Target, a HypC/HybG/HupF family hydrogenase formation chaperone from Desulfurococcales: MCLGYPAEIVEVYKSGTGLKLAKVRMGGLLKEVILGVEDAKVGDYVIVHAGVAISKIEEDELKDILELYEEIERELASK

Starting binder, a nanobody (VHH) of 113 residues: DVQLQASGGGSVQAGGSLRLSCVASQNLSSDWVLGWYRQVPGSQRERVALIQDTLLLYAGSVEGRFTISRDNAKNSIYLQMNNLKPEDSAVYYCRAVSPRNYWGQGTQVTVSS

This is the structural model for those sequences.
């Protein structure tokens, strides 16, 4: 996946090897990603890129960010 | 905080070309959404072009005439505008989303017939 996409964290846990993981809701689907951010918790939104949550979306930016990615998704679907 | 400085606007005759530049105060990650928007007085700001990694999106009215690009070494985003038309006249704004929104100040493009 070369495109970052916003996702909501629904679970946070560790693998058997101690790797920090999350189950995220992304485009209506649940997916498992590696947590690349230290302070992310259930209910937070993150940008997921290549199976990794690489940044946390702040609450005051969330609406604008979701609208932007919805626009991108619509454009990609029409091509 | 990321600061964006837009430049390159000006007046040209229809059919001409301009290249807009936007310099960021820090490195631009490939996963950021970078773009150009434009606004005429009394209208909402409209998307002109976006780039994220290898993804390029253009408004239908500019496709084939405008090209967005980036130069990571210069922390810069560009908009090459060819075959300009009077309806392209607007204030052009650059945007970077990290996911925080950053906007440049506008640069005026005026295309005379």
């Amino acid at each position: 996946m070369c495109l970052g996409y916003p996702a909501e964290i629904v679970e946070v846990y560790k693998s058997g090897t101690g790797l920090k993981l999350a189950k995220v809701r992304m485009g209506g689907l649940l997916k498992e990603v590696i947590l690349g951010v230290e302070d992310a918790k259930v209910g937070d939104y993150v940008i997921v890129h290549a199976g990794v949550a690489i940044s946390k979306i702040e609450e005051d930016e969330l609406k604008d960010i979701l609208e932007l990615y919805e626009e991108i998704e619509r454009e990609l679907a029409s091509k | 905080d990321v600061q964006l400085q837009a430049s390159g606007g000006g007046s040209v005759q229809a059919g001409g070309s301009l290249r807009l530049s936007c310099v960021a105060s820090q490195n631009l990650s490939s996963d950021w959404v970078l773009g150009w928007y434009r606004q005429v007085p009394g209208s909402q700001r409209e998307r002109v072009a976006l780039i994220q990694d290898t993804l390029l999106l253009y408004a239908g009215s500019v496709e084939g005439r405008f090209t967005i690009s980036r130069d990571n070494a210069k922390n810069s985003i560009y908009l090459q505008m060819n075959n300009l038309k009077p309806e392209d006249s607007a204030v052009y704004y650059c945007r970077a989303v990290s996911p925080r929104n950053y906007w440049g100040q506008g640069t005026q493009v005026t295309v005379s017939s």

The site on the target spans a helical stretch from D64 to L76, the strand residues Y5, I47, H49 and I54 to K56, and loops around L3 and I57 to E61. Residues are numbered sequentially along each chain, not by an antibody scheme. All structures and all effects on binding are computed predictions, not measurements. Each mutant is built on and compared with the template, the best design up to that point.

Given L50F, L56E and V97D together, the expected binding is greatly diminished, and the starting design remains the template. In that design, binder L50 in CDR2 rests on target I72, V97 in CDR3 rests on target L68, and binder L56 has no stable partner. The mutant cannot be placed reliably on the target. A charge against a leucine is plausibly costly, but the three swaps cannot be separated.

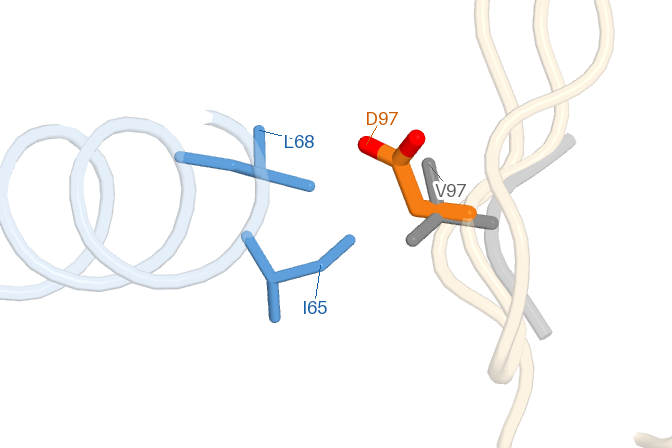
V97D near target I65 and L68, with the mutant laid onto the earlier design's pose, the old side chain in gray, the new one in orange and target residues in blue. These views use one predicted model apiece and draw its polar contacts as dashes; only those that persist from model to model count as bonds in the text.

With P99S in CDR3, the binder is predicted to hold the target more tightly, and this mutant becomes the template. The proline lies against target I47, I57 and I65. Serine keeps I57, reaches target S55 and forms a hydrogen bond to the backbone of target K56. A small polar residue, free of proline's constraining ring, probably fits better beside this strand.

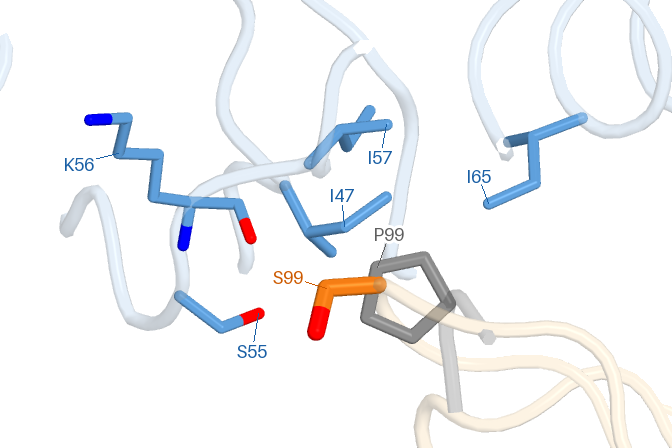
P99S with target I47, S55, K56, I57 and I65.

Consider next D31F, R100K and N101D. The combination hurts predicted binding and is dropped. In CDR1, phenylalanine loses the aspartate's contact with target H49. In CDR3, lysine still touches target E61 but lacks the arginine's salt bridge, while D101 sets a negative charge near target D64. Binder W32 gains contacts, but V33 and Q52 lose their hold on the target helix. Poorer charge matching may contribute, although no swap is tested alone.

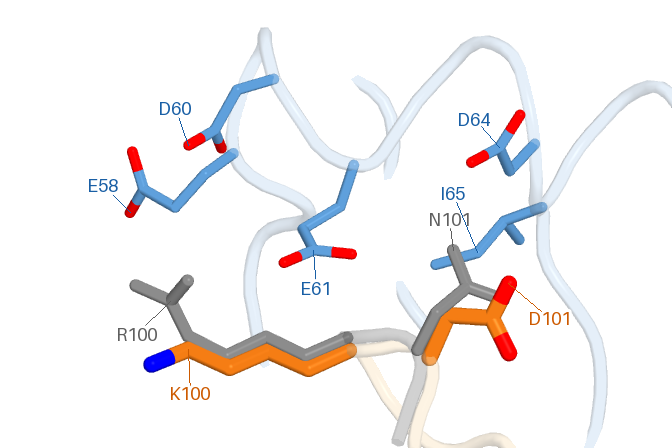
R100K and N101D with target E58, D60, E61, D64 and I65.

Given Q52W, S98L and N101I, the expected binding is improved, and all three enter the template. In CDR2, tryptophan gives up the glutamine's hydrogen bonds to target G4 and Y69 but covers target L3, Y5, Y69 and I72. Binder L98 settles on target I47, which serine only grazes. Binder I101 keeps a backbone hydrogen bond to target E61 and adds packing against E61 and I65, while binder S99 now pairs backbone to backbone with target E58. Greater burial of nonpolar surface is a likely reason, with the credit shared among the swaps.

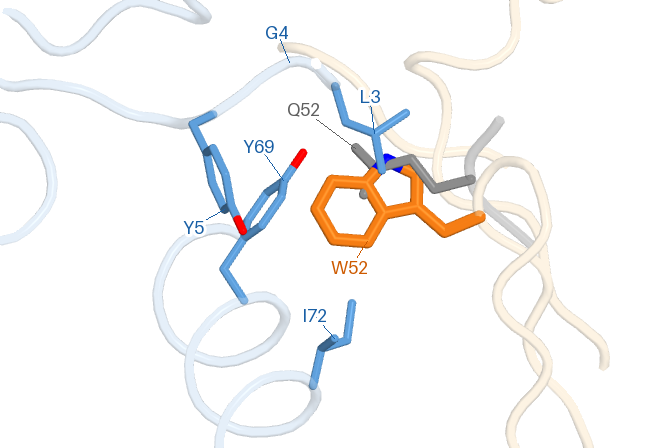
Q52W with target L3, G4, Y5, Y69 and I72.

With V33I in CDR1, the modelled binding is tighter, and the swap is carried forward. Valine and isoleucine meet the same target residues, L68, Y69 and I72, so the extra carbon presumably fills the space against the helix more completely. Elsewhere, binder D31, L98 and R100 gain contacts with target I54, S55 and E61, respectively, while binder S99 loses its packing on target S55 and I57.

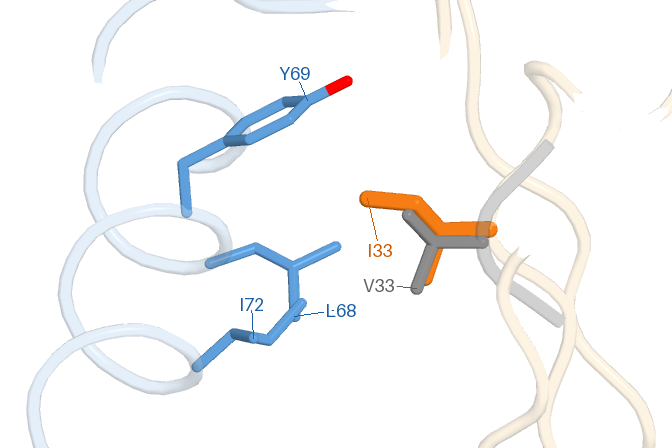
V33I with target L68, Y69 and I72.

Consider L98Y. It hurts predicted binding, and leucine stays. Tyrosine retains target I47 and S55 and extends to target I54. However, binder D31 loses its own contact with I54, and binder R100 loses a salt bridge to target D60. The ring may be too bulky to fit without disturbing its neighbors.

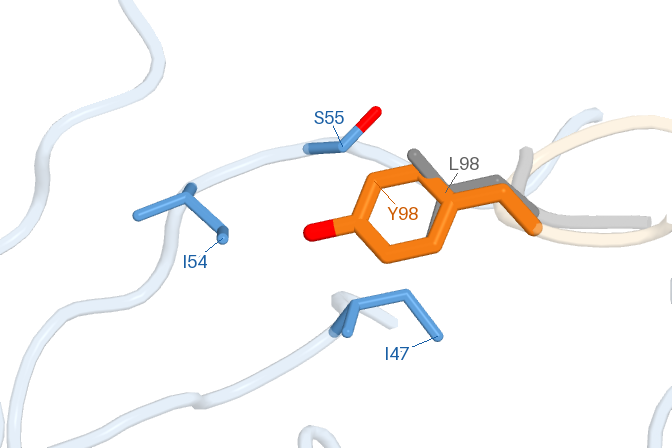
L98Y with target I47, I54 and S55.

Given I33F, the expected binding is diminished, and the template is unchanged. Phenylalanine touches target L68, Y69 and I72 just as isoleucine does, but binder L57 slips off I72 and the framework residue R47 loses its salt bridge to target E75. Taken with V33I, this suggests a space that accepts one more carbon than valine but is crowded by a ring.

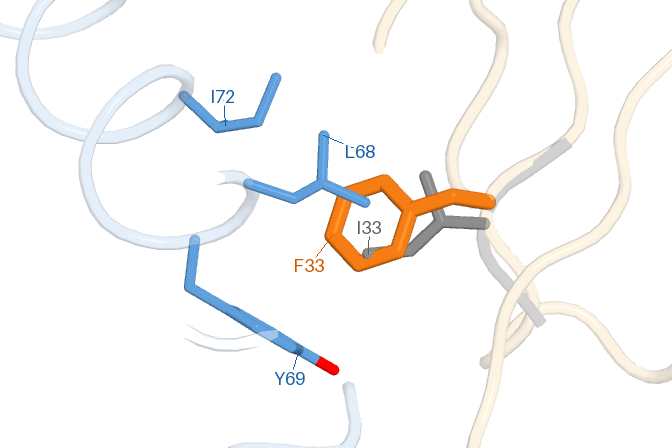
I33F with target L68, Y69 and I72.

With L98V, the binder is predicted to hold the target more loosely, and the swap is not kept. Valine still meets target I47 but no longer reaches S55, and binder R100 loses its salt bridge to target D60 and its packing on E61. Since both a smaller and a larger residue fall short, leucine's size and shape appear to matter.

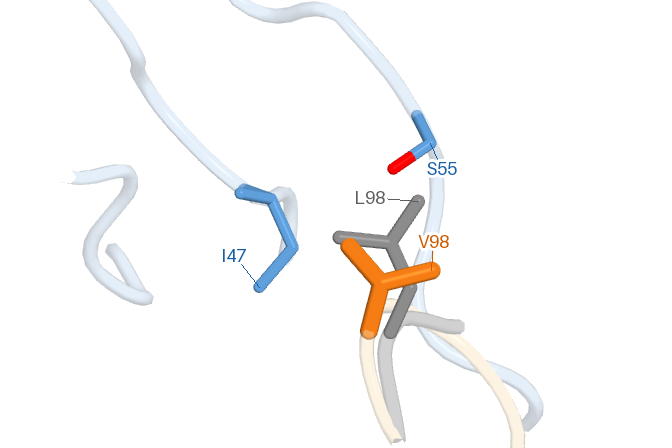
L98V with target I47 and S55.

Consider L98R at the same position. It hurts predicted binding severely and is discarded. Arginine touches target I47 but not S55, and binder D31 loses its hydrogen bond to target H49. These modest changes hardly explain so large a drop. The cost may lie in bringing a charged group onto the nonpolar surface around I47.

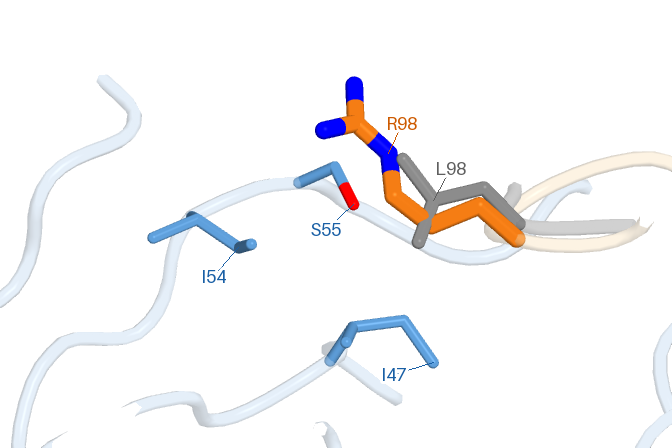
L98R with target I47, I54 and S55.

Given I101N, a return to the starting residue, the expected binding is diminished, so isoleucine is retained. Asparagine forms a hydrogen bond to target E61 but loses the backbone bond and the packing on target E61 and I65. This mutant isolates one of the three swaps adopted together earlier, and suggests that nonpolar contact is worth more here than a polar side chain.

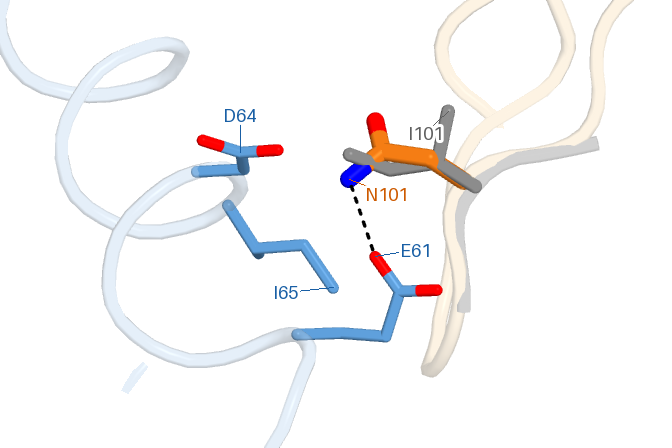
I101N with target E61, D64 and I65.

With D31S, L55A and L57R, the modelled binding is far looser, and none is adopted. In the template, binder D31 bonds to target H49 and lies against I54, while in CDR2, L55 covers target L76 and L57 covers target I72 and E75. No dependable pose emerges for the mutant. Altering both leucines may uncover the end of the target helix, but the individual effects are unresolved.

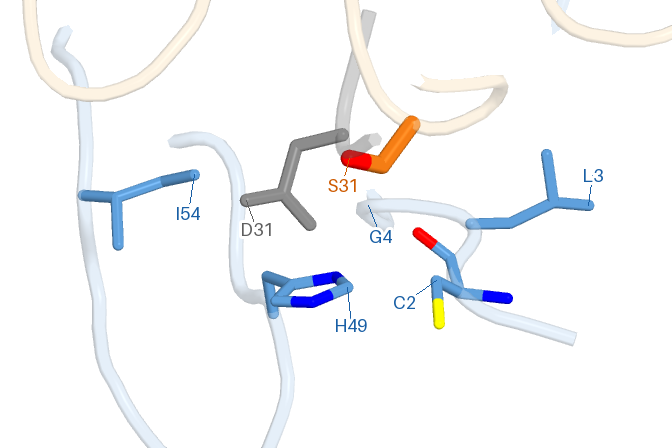
D31S with target C2, L3, G4, H49 and I54.

Consider S99T. It leaves predicted binding about the same, and the template keeps serine. Threonine preserves the backbone pairing with target E58 and adds packing on target S55, K56 and I57, while binder D31 and L98 lose contact with target I54 and S55, respectively. The gains and losses may cancel, and either small hydroxyl residue seems to serve.

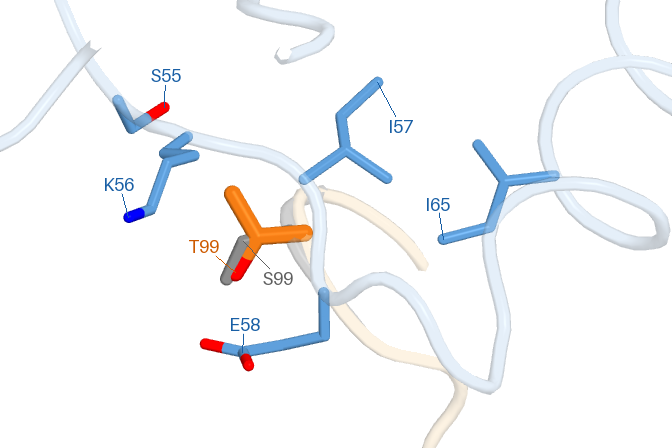
S99T with target S55, K56, I57, E58 and I65.

Given L57Y, the expected binding is greatly diminished, and leucine remains. Tyrosine keeps contact with target E75 but leaves I72. The salt bridges from binder R47 to target E75 and from binder R100 to target D60 also disappear. Loss of nonpolar cover on I72 is a plausible part of the cost.

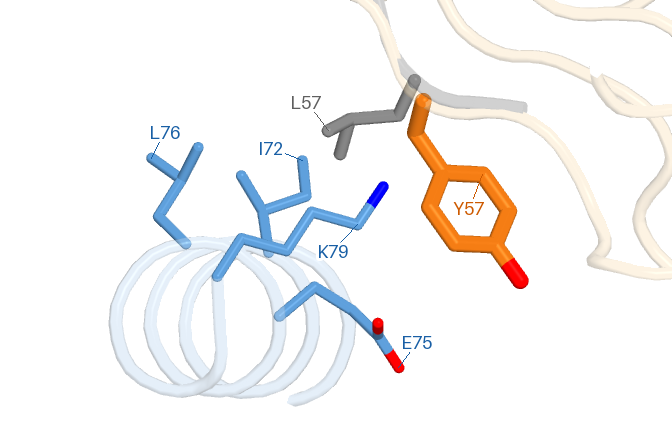
L57Y with target I72, E75, L76 and K79.

With L57F, the binder is predicted to hold the target about as well as the template, which stays in place. Phenylalanine maintains leucine's contacts with target I72 and E75 and adds L76, although binder D31, L98 and R100 each lose a contact. An aromatic ring is therefore tolerated, which points to the hydroxyl as the likely trouble with tyrosine.

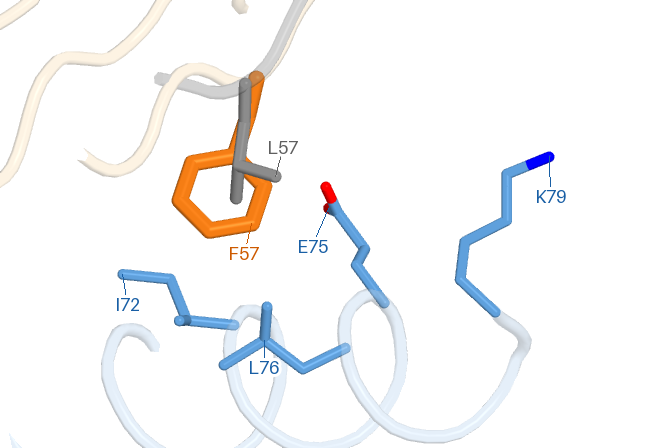
L57F with target I72, E75, L76 and K79.

Consider D53A in CDR2. It makes no clear difference to predicted binding and is not carried forward. The aspartate lies against target L3, whereas alanine only brushes it, and the other contacts hold. This side chain appears to contribute little, perhaps because binder W52 also covers L3.

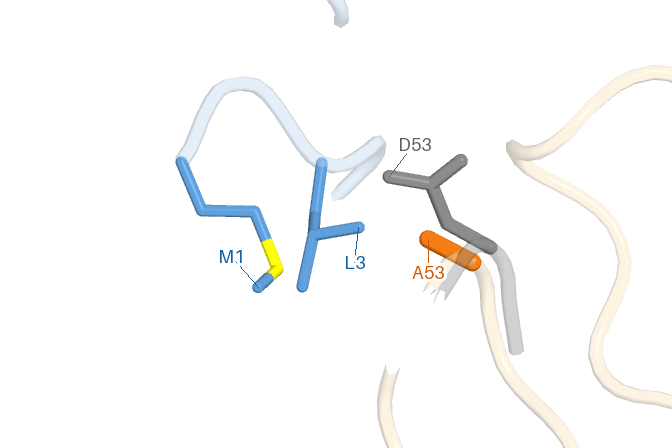
D53A with target M1 and L3.

Given D31N, R100K and I101D, the expected binding is greatly diminished, and the template stands. Binder N31 keeps the hydrogen bond to target H49 and adds one to the backbone of G4, but leaves I54. Binder K100 lacks the arginine's salt bridges to target D60 and E61. Binder D101 gives up its contacts with target E61 and I65 and sits near the like charge of D64, and the pairing of binder S99 with target E58 is lost. CDR3 seems poorly matched to this acidic region, though no single swap can be blamed.

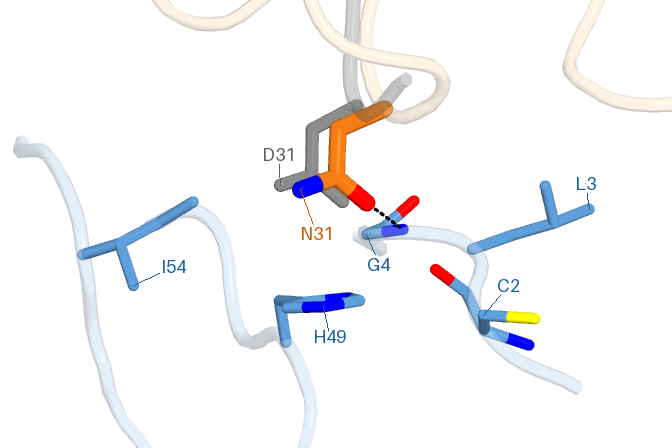
D31N with target C2, L3, G4, H49 and I54.

With L57R alone, the modelled binding is looser, and the swap is rejected. Arginine might seem a natural partner for target E75, yet it only skims that residue, forms no salt bridge and abandons target I72. As with tyrosine, the decline accompanies loss of I72. It is smaller than for the triple mutant containing L57R, implying that D31S, L55A or both add to the damage there.

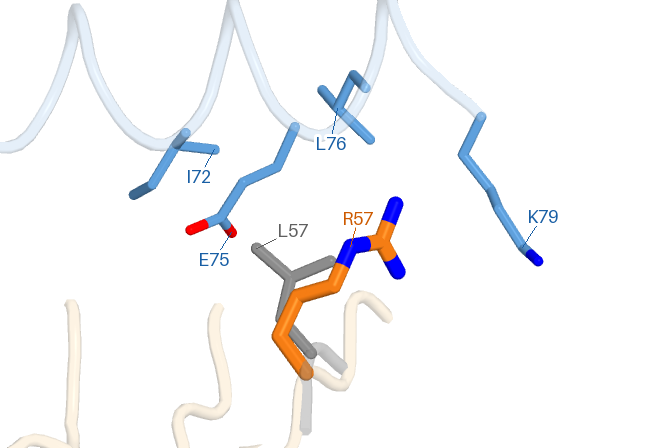
L57R with target I72, E75, L76 and K79.

Consider L55F, R95M and L98M. Together they hurt predicted binding severely and are set aside. Binder F55 keeps target L76 and adds L3, while position 95 in CDR3 has only marginal contact with target L68 before and after. Binder M98 keeps target I47 and trades S55 for I54. Binder D31 loses I54, and binder R47 loses its salt bridge to target E75. The contacts do not account well for the size of the decline or identify its source.

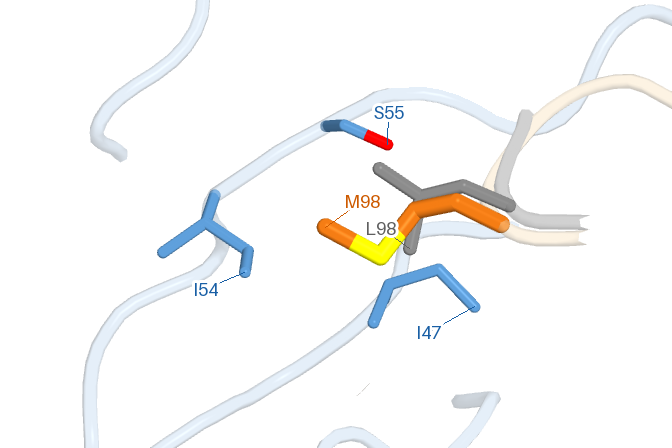
L98M with target I47, I54 and S55.

The best design overall carries V33I, Q52W, S98L, P99S and N101I. It has a confidently modelled interface and is predicted to bind far better than the starting nanobody.

Its sequence is: DVQLQASGGGSVQAGGSLRLSCVASQNLSSDWILGWYRQVPGSQRERVALIWDTLLLYAGSVEGRFTISRDNAKNSIYLQMNNLKPEDSAVYYCRAVLSRIYWGQGTQVTVSS

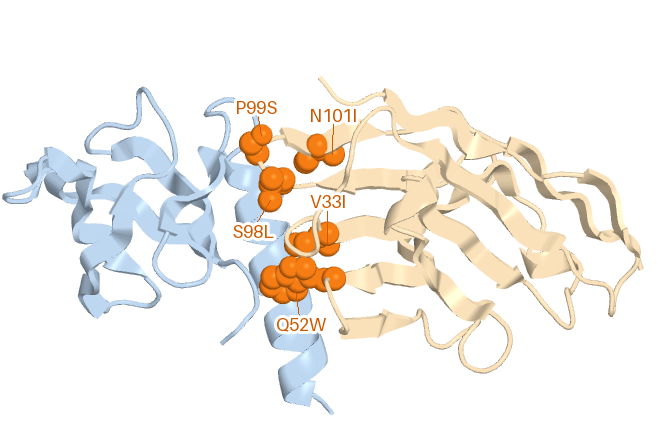
The final complex, with the target in pale blue, the binder in pale orange and the side chains that differ from the start as orange spheres.

For this target, the predictions favor closely fitted nonpolar cover of the helix. Binder I33 meets target L68, Y69 and I72, and W52 spans target L3, Y69 and I72. Position 57 takes leucine or phenylalanine against target I72 and E75. Binder L50, L55 and V97 complete this surface, although they are varied only in combination. In CDR3, the predictions favor leucine at 98 against target I47 and S55, serine or threonine at 99 beside the backbone of target E58, and isoleucine at 101 against target E61 and I65.

Polar contacts border this core, with binder R47 at target E71 and E75, R100 at target D60 and E61, and D31 at target H49. Their separate contributions are untested, while the side chain at binder position 53 appears dispensable. The predictions argue against phenylalanine at 33, tyrosine or arginine at 57, valine, tyrosine and especially arginine at 98, proline at 99 and asparagine at 101. With less certainty, they also disfavor the pairing of lysine at 100 with aspartate at 101, which removes salt bridges and places a negative charge beside target D64.